# Designing a minibinder for sarcosine oxidase subunit gamma

The target is sarcosine oxidase subunit gamma from a Woeseiaceae bacterium.

Target sequence: MSDITRVELGHINLRGNASDTRFTDGVAAALGQDLPLEPNTISRATHRVYWLGPDEWQIVAALESIDELLHKLRHELAGQHVAINELSGGQTTFHLSGSNVPGLLAKGCTLDLHPSVFRLGHCAQSGLAKAIMLLGCIDEAPVYEIIVRRSFSEYALRWLSQD

Starting binder, the first baseline: GKVTLTLGDYVVEVEASDEPGVEQDYPHKLLIDPNESISFDRDQRIDAPEDYEVLFSVQWLKEGDDLYLIIKLRIKKLN

Predicted starting complex, target first:
């Protein structure tokens, strides 16, 4: 029923002032898409940009695009009080699909995954049994994106592969 | 036993039941200072004694101008 795929994606952690239009315009220029400003949401275009908190985002992009994105972000945000950190080498990304996924994930966290409250474009930080994950719904099928630290890659894959 | 959840700058500590088989929920609602943040990349860990099962979730809740972090822990000491 569940299908899990490890996908090779790049990750950039971004911190800045969401109330400063120099920041939000600069990021939009660098990424070609807007930052999400509503809690628990993902901006989805060429890249996926997760809202992680009031001053923190995670940009998920094609691995081969990361060096260019870093360059553009550093250029557009030069002189601003921001933080731009590449996390690609420290993160593992899974895509998970199938009708049983909400039921499976509920065994590893207390997150409410009912479609009425967690659907396409929503995200959350959460436990996944003994690991910690960033979870997003990235397709209406549904498809979930699960991001964990690399040190938990094998654990998470084994856990997610259970019935 | 003491269970600690660290999410960046936020730390939640709970003294969980030592009675085997007892499962309890520990909800926390934290008003977030807009100048502080949670770091997904740093200081993300669960510290608990070996025989504890710890499940959790983090939800953000915006009420007017206030931003809250809702943390729901579910903890059970295993046999």
């Amino acid at each position: 029923m569940s299908d899990i795929t490890r996908v090779e994606l790049g990750h950039i952690n971004l911190r800045g002032n969401a109330s400063d239009t120099r920041f939000t315009d600069g990021v939009a220029a660098a990424l070609g898409q807007d930052l999400p400003l509503e809690p628990n949401t993902i901006s989805r275009a060429t890249h996926r940009v997760y809202w992680l908190g009031p001053d923190e985002w995670q940009i998920v992009a094609a691995l081969e695009s990361i060096d260019e994105l870093l360059h553009k972000l550093r250029h557009e945000l030069a002189g601003q009080h921001v933080a731009i950190n590449e996390l690609s080498g420290g993160q593992t990304t899974f895509h998970l699909s199938g009708s049983n996924v909400p039921g499976l994930l509920a065994k590893g966290c207390t997150l409410d995954l009912h479609p009425s409250v967690f659907r396409l474009g929503h995200c959350a930080q959460s436990g996944l049994a003994k690991a910690i994950m960033l979870l997003g719904c990235i397709d209406e099928a549904p498809v979930y994106e699960i991001i964990v630290r690399r040190s938990f890659s094998e654990y998470a894959l084994r856990w997610l592969s259970q019935d | 036993g003491k269970v600690t959840l660290t999410l960046g700058d936020y730390v939640v500590e709970v003294e969980a039941s030592d009675e085997p088989g007892v499962e309890q929920d520990y909800p926390h609602k934290l008003l977030i200072d807009p100048n502080e943040s949670i770091s997904f990349d740093r200081d993300q860990r669960i510290d608990a004694p070996e025989d504890y099962e710890v499940l959790f979730s983090v939800q953000w809740l915006k009420e007017g101008d206030d931003l809250y972090l809702i943390i729901k822990l579910r903890i059970k000491k295993l046999n």

Every structure and binding outcome here is a computed prediction, not a measurement.

## The pairing strand and the loop around position 41

How does predicted binding shift, if at all, with the binder changes P34R, F56M and V58E?

Prediction: It shifts downward, so the baseline stays. Binder F56 and V58 lie on a strand that pairs with the target backbone at G127 and Q125. That pairing survives, but M56 loses the packing against target I132 and a backbone hydrogen bond to target T110, while E58 stops packing against Q125. Binder loop position 34 only grazes target P54 either way. Lost nonpolar contact is a plausible cause, though no change is tested alone.

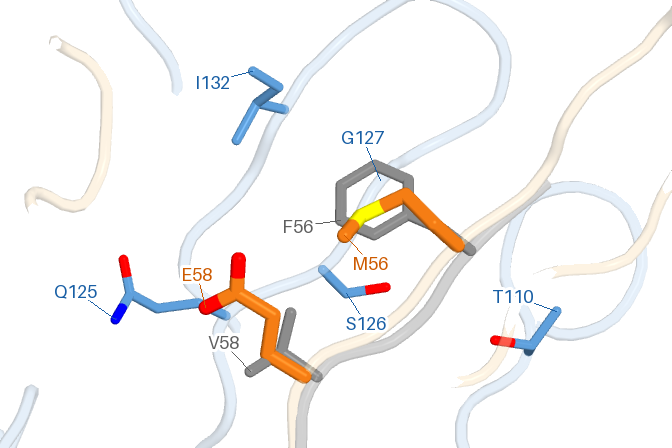
F56M and V58E, with old side chains in gray, new ones in orange, and target T110, Q125, S126, G127 and I132 in blue. Dashes in these pictures mark polar contacts in a single prediction; some don't hold up in repeat predictions, and the text doesn't count them.

How does D41P rate as a change to the binder?

Prediction: Neutral, most likely, and it is not kept. Proline in this loop gives up a backbone hydrogen bond to target R149 and just brushes target Q125. A new salt bridge between binder R42 and target E56 may compensate.

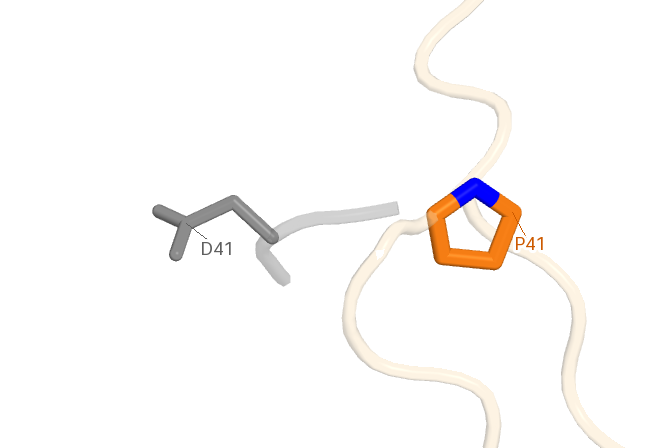
D41P, with the old binder laid onto the new pose.

## The loop and nearby strands

Does R45S reduce the binder's predicted affinity?

Prediction: No, it stays about level, and the baseline stands. Binder R45, on a strand, only skims target I132, and serine makes no lasting contact, so there seems little to lose.

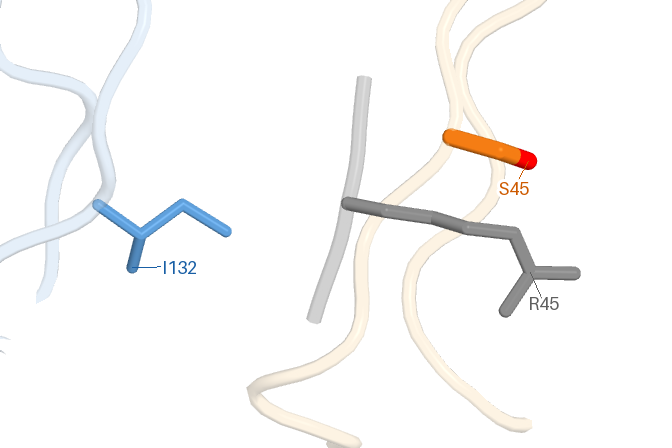
R45S beside target I132.

Is predicted binding preserved in the D41A candidate?

Prediction: Yes, essentially preserved, with the baseline unchanged. Alanine loses the backbone hydrogen bond to target R149 and has only glancing contacts, while binder S39 gains a hydrogen bond to target E56. The aspartate's charge appears dispensable.

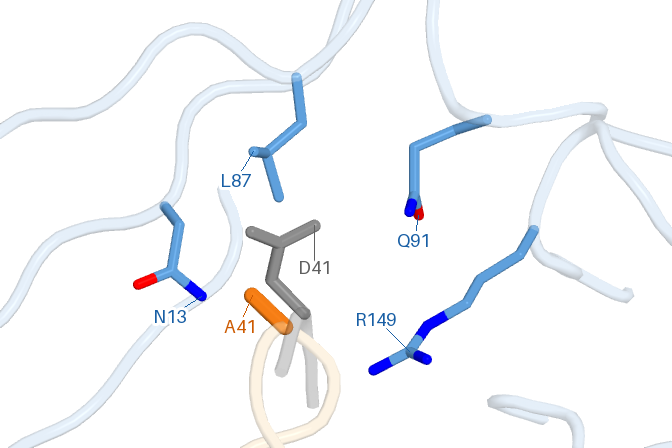
D41A with target N13, L87, Q91 and R149.

Do F40I, L55I and L67A together help or hurt?

Prediction: They hurt, and are dropped. In the binder loop, I40 adds a backbone hydrogen bond to target Q125 and extends its packing to S126 and I132. On the pairing strand, I55 keeps target G108 and C109 and adds T110 and A129.

However, shortening binder strand residue L67 removes its contact with target P54. Binder F56 also loses packing against target S126 and G127, as does binder W60 against target G53. These losses may outweigh the gains, but cannot be pinned on one change.

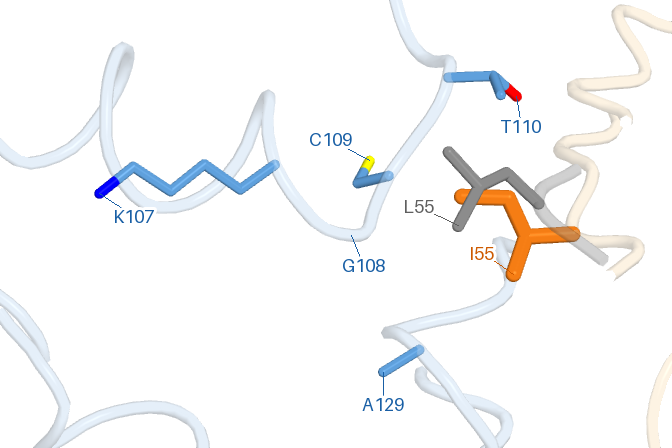
L55I with target K107, G108, C109, T110 and A129.

Does predicted binding shift with D41Q?

Prediction: It doesn't shift appreciably, so D41 stays. Glutamine loses the backbone hydrogen bond to target R149 and barely reaches target E56, again suggesting that this bond contributes little.

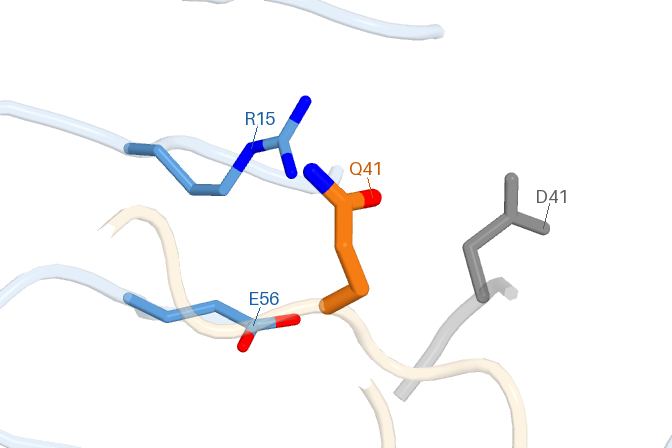
D41Q near target R15 and E56, with the old binder laid onto the new pose.

## Strand side chains and the flanking loop

How do Q44Y, Q59D and W60K rate as a set?

Prediction: Very harmful, most likely, and the baseline holds. In the baseline, these strand residues all lie against the target: Q44 on target I132, Q59 on target L111, and W60 on target N40, W51, G53 and P54. The candidate cannot be placed reliably, so its contacts are unknown. Putting charges against largely nonpolar surfaces while removing a broad aromatic ring is a reasonable explanation.

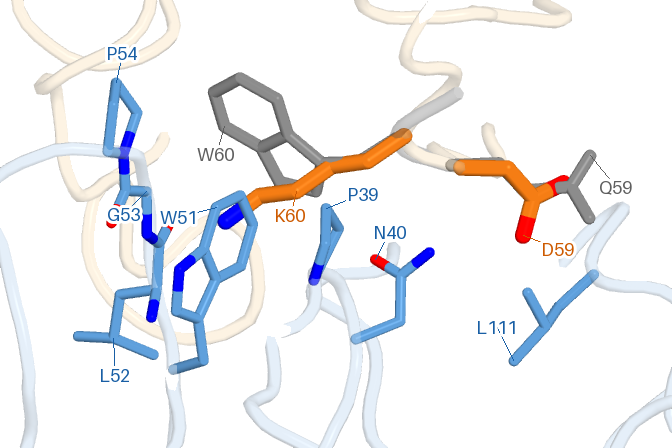
W60K and Q59D laid onto the earlier design's pose, with target residues including N40, W51, G53, P54 and L111.

Do P34V, D41S and L55V reduce predicted affinity?

Prediction: Yes, they reduce it, and none is kept. Binder V34 loses proline's faint contact with target P54, while V55 still rests on target G108 and C109. Binder S41 trades the backbone bond to target R149 for a hydrogen bond to target E56, which binder S39 now bonds too. These contacts do not clearly explain the decline.

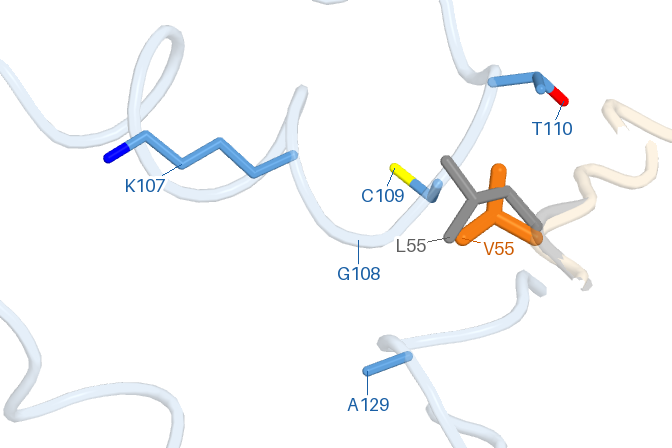
L55V with target K107, G108, C109, T110 and A129.

Does the S39D candidate preserve predicted binding?

Prediction: Yes, essentially, and the baseline remains. Binder S39 sits at the fringe of target R15 and E56. Aspartate only grazes R15, without forming the salt bridge their opposite charges might suggest.

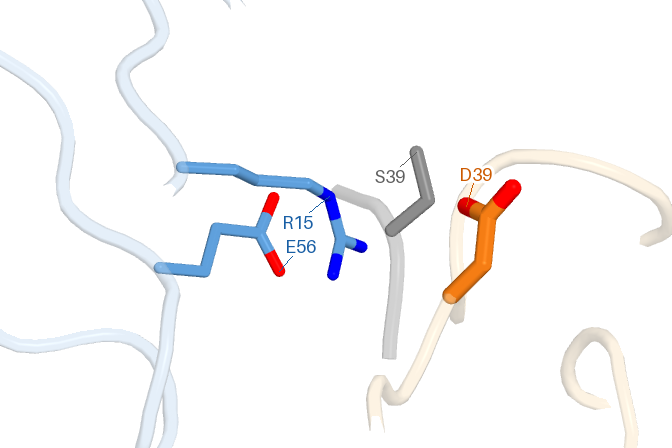
S39D beside target R15 and E56.

Does K72R help or hurt?

Prediction: Neither, so lysine stays. This binder strand position keeps its positive charge and its backbone hydrogen bond to target T110. Arginine adds packing against T110, with no evident benefit.

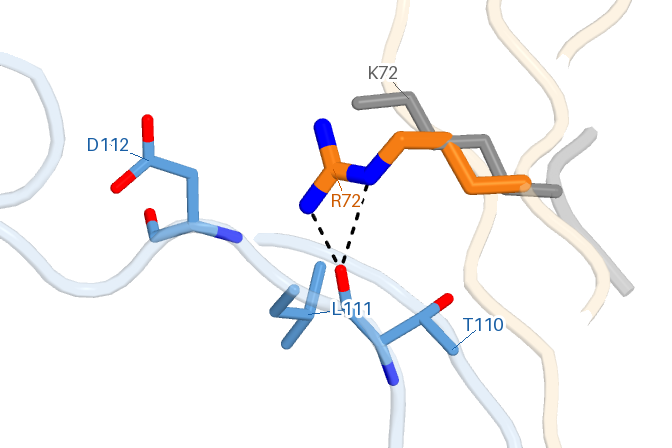
K72R with target T110, L111 and D112.

## The surface around target Q125

Which way, if any, does F40V move predicted binding?

Prediction: Upward, and this candidate becomes the baseline. Both side chains at this binder loop position pack against target Q125, so the contacts leave the gain unexplained. The smaller valine may let the loop settle more comfortably.

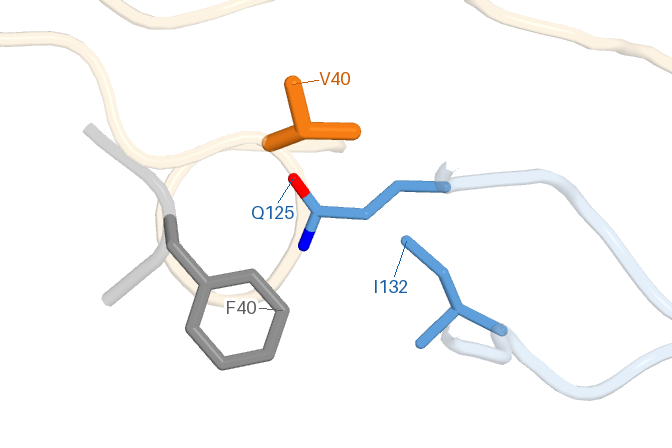
F40V with target Q125 and I132, the old binder laid onto the new pose.

How does the combination of D41M, Q59L and L67Y rate?

Prediction: Beneficial, most likely, and all three join V40 in the baseline. Binder D41, which forms a salt bridge with target R149 in the F40V design, gives way to a methionine lying against target Q125, I132, M133 and L134. Binder L59 keeps target L111 and adds N40 and A124. Binder Y67 keeps target P54 and adds W51.

Each new side chain reaches more of the target, suggesting that buried nonpolar surface more than repays the lost salt bridge. Their separate contributions are unknown.

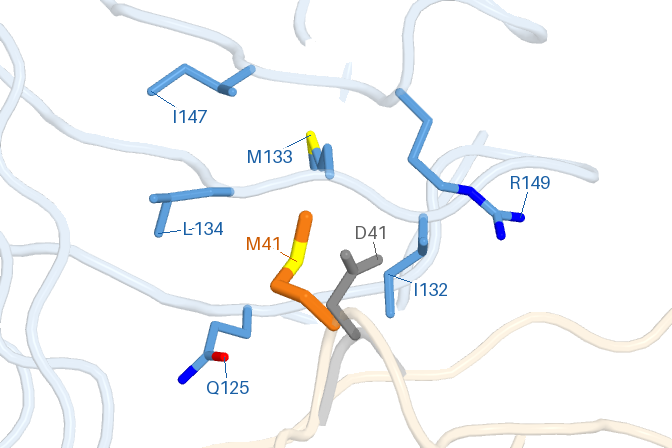
D41M with target Q125, I132, M133, L134, I147 and R149.

Do V40P, Q44T and E50D lower predicted affinity?

Prediction: No, they leave it about as is, and are not adopted. Binder P40 still packs against target Q125, the shorter T44 barely reaches target I132, and loop position 50 makes no steady contact either way. Binder M41 gains a backbone hydrogen bond to target Q125 and packing against I147 and V148, perhaps offsetting the loss at position 44.

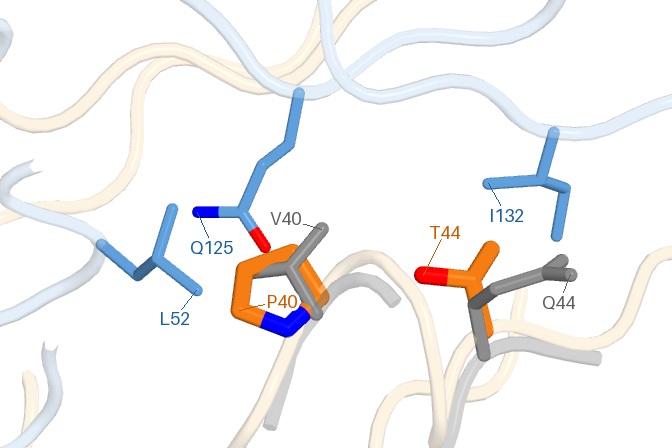
V40P and Q44T with target L52, Q125 and I132.

## Along the strands and back to the loop

Is predicted binding preserved with V54W?

Prediction: Yes, essentially preserved, and V54 stays. On the binder's pairing strand, valine only brushes target A129, and tryptophan finds no stable contact despite its size. Binder P34 gains packing against target P54 to little apparent effect.

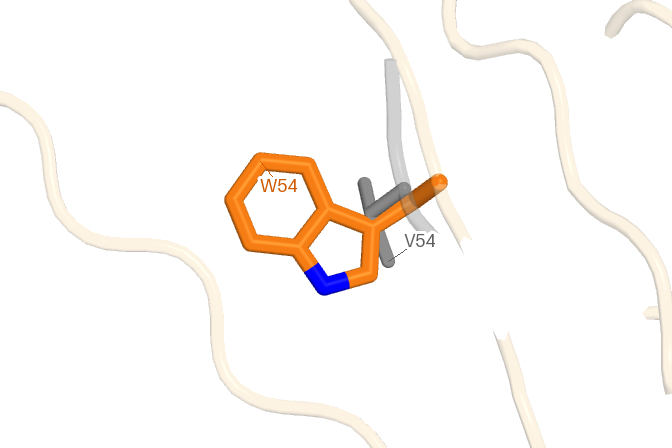
V54W on the binder.

Do S39Q, M41Y and Y67M help or hurt?

Prediction: They hurt, leaving the baseline in place. Binder Q39 exchanges a hydrogen bond to target E56 for packing against target R15. Binder Y41 hydrogen-bonds to target Q91, Q125 and I147, but both it and binder F56 lack the baseline's packing against target I132. Binder M67 retains target W51 and P54 and adds P39. The new bonds may not repay uncovering I132 and losing the E56 bond, though the changes cannot be separated.

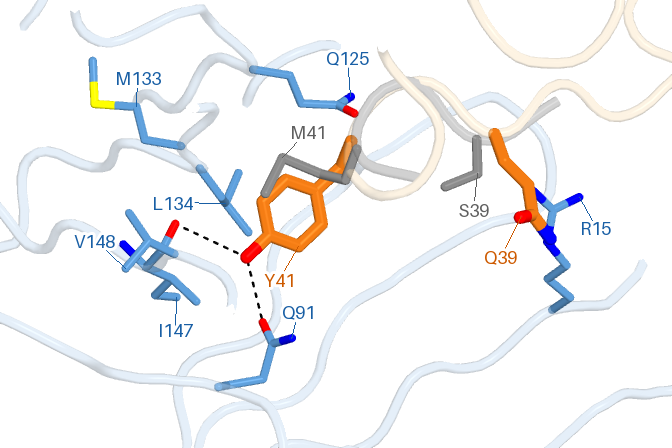
M41Y and S39Q with target residues including R15, Q91, Q125, M133, L134 and I147.

How does predicted binding shift, if at all, with M41Y, F56H and W60L?

Prediction: It shifts sharply downward, and the baseline stays. Binder Y41 again gains hydrogen bonds, but neither it nor the more polar H56 packs against target I132. Binder L60 keeps its contacts with target N40 and W51, yet loses packing against G53 and P54. It also lacks the ring NH with which tryptophan can bond to the backbone of target L52. Binder S37 and I38 lose hydrogen bonds to target D55 and R15, respectively. Replacing F56 and W60 plausibly drives much of the fall, but neither change is isolated.

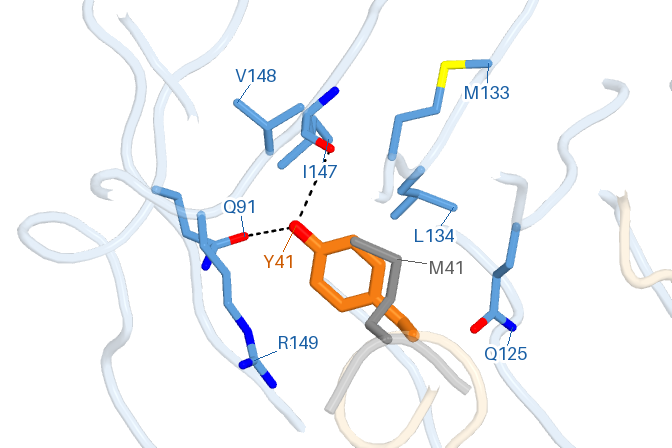
M41Y with target residues including Q91, Q125, M133, L134 and I147.

## The whole interface

The best design carries F40V, D41M, Q59L and L67Y. It is predicted to bind far better than the starting binder, and its interface is modelled with confidence.

Final sequence: GKVTLTLGDYVVEVEASDEPGVEQDYPHKLLIDPNESISVMRDQRIDAPEDYEVLFSVLWLKEGDDYYLIIKLRIKKLN

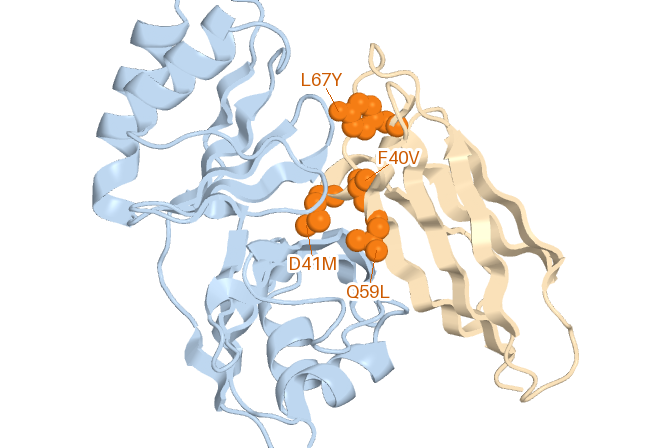
The final complex, with the target in pale blue, the binder in pale orange, and side chains that differ from the start as orange spheres.

The predictions favor a binder strand that pairs with target G127 and Q125 through the backbones of F56 and V58, while binder S57 and K72 hydrogen-bond to target T110. They favor phenylalanine at binder position 56, against target I132, and tryptophan at 60, across target W51, G53 and P54. Every candidate replacing either fares worse, although always alongside other changes.

Around that strand, they favor compact valine over phenylalanine at binder position 40, the only gain traced to a single change. As a group, they also favor a flexible nonpolar methionine at 41 over target I132, M133 and L134, an aliphatic leucine at 59 beside target L111, and an aromatic tyrosine at 67 against target W51 and P54.

The predictions argue against combinations that put charges at binder positions 58 to 60, trim 67 to alanine, or trade packing on target I132 for hydrogen bonds. The single changes tried at binder positions 39, 45, 54 and 72 make little difference, so the priority they suggest is close nonpolar packing around an intact strand pairing.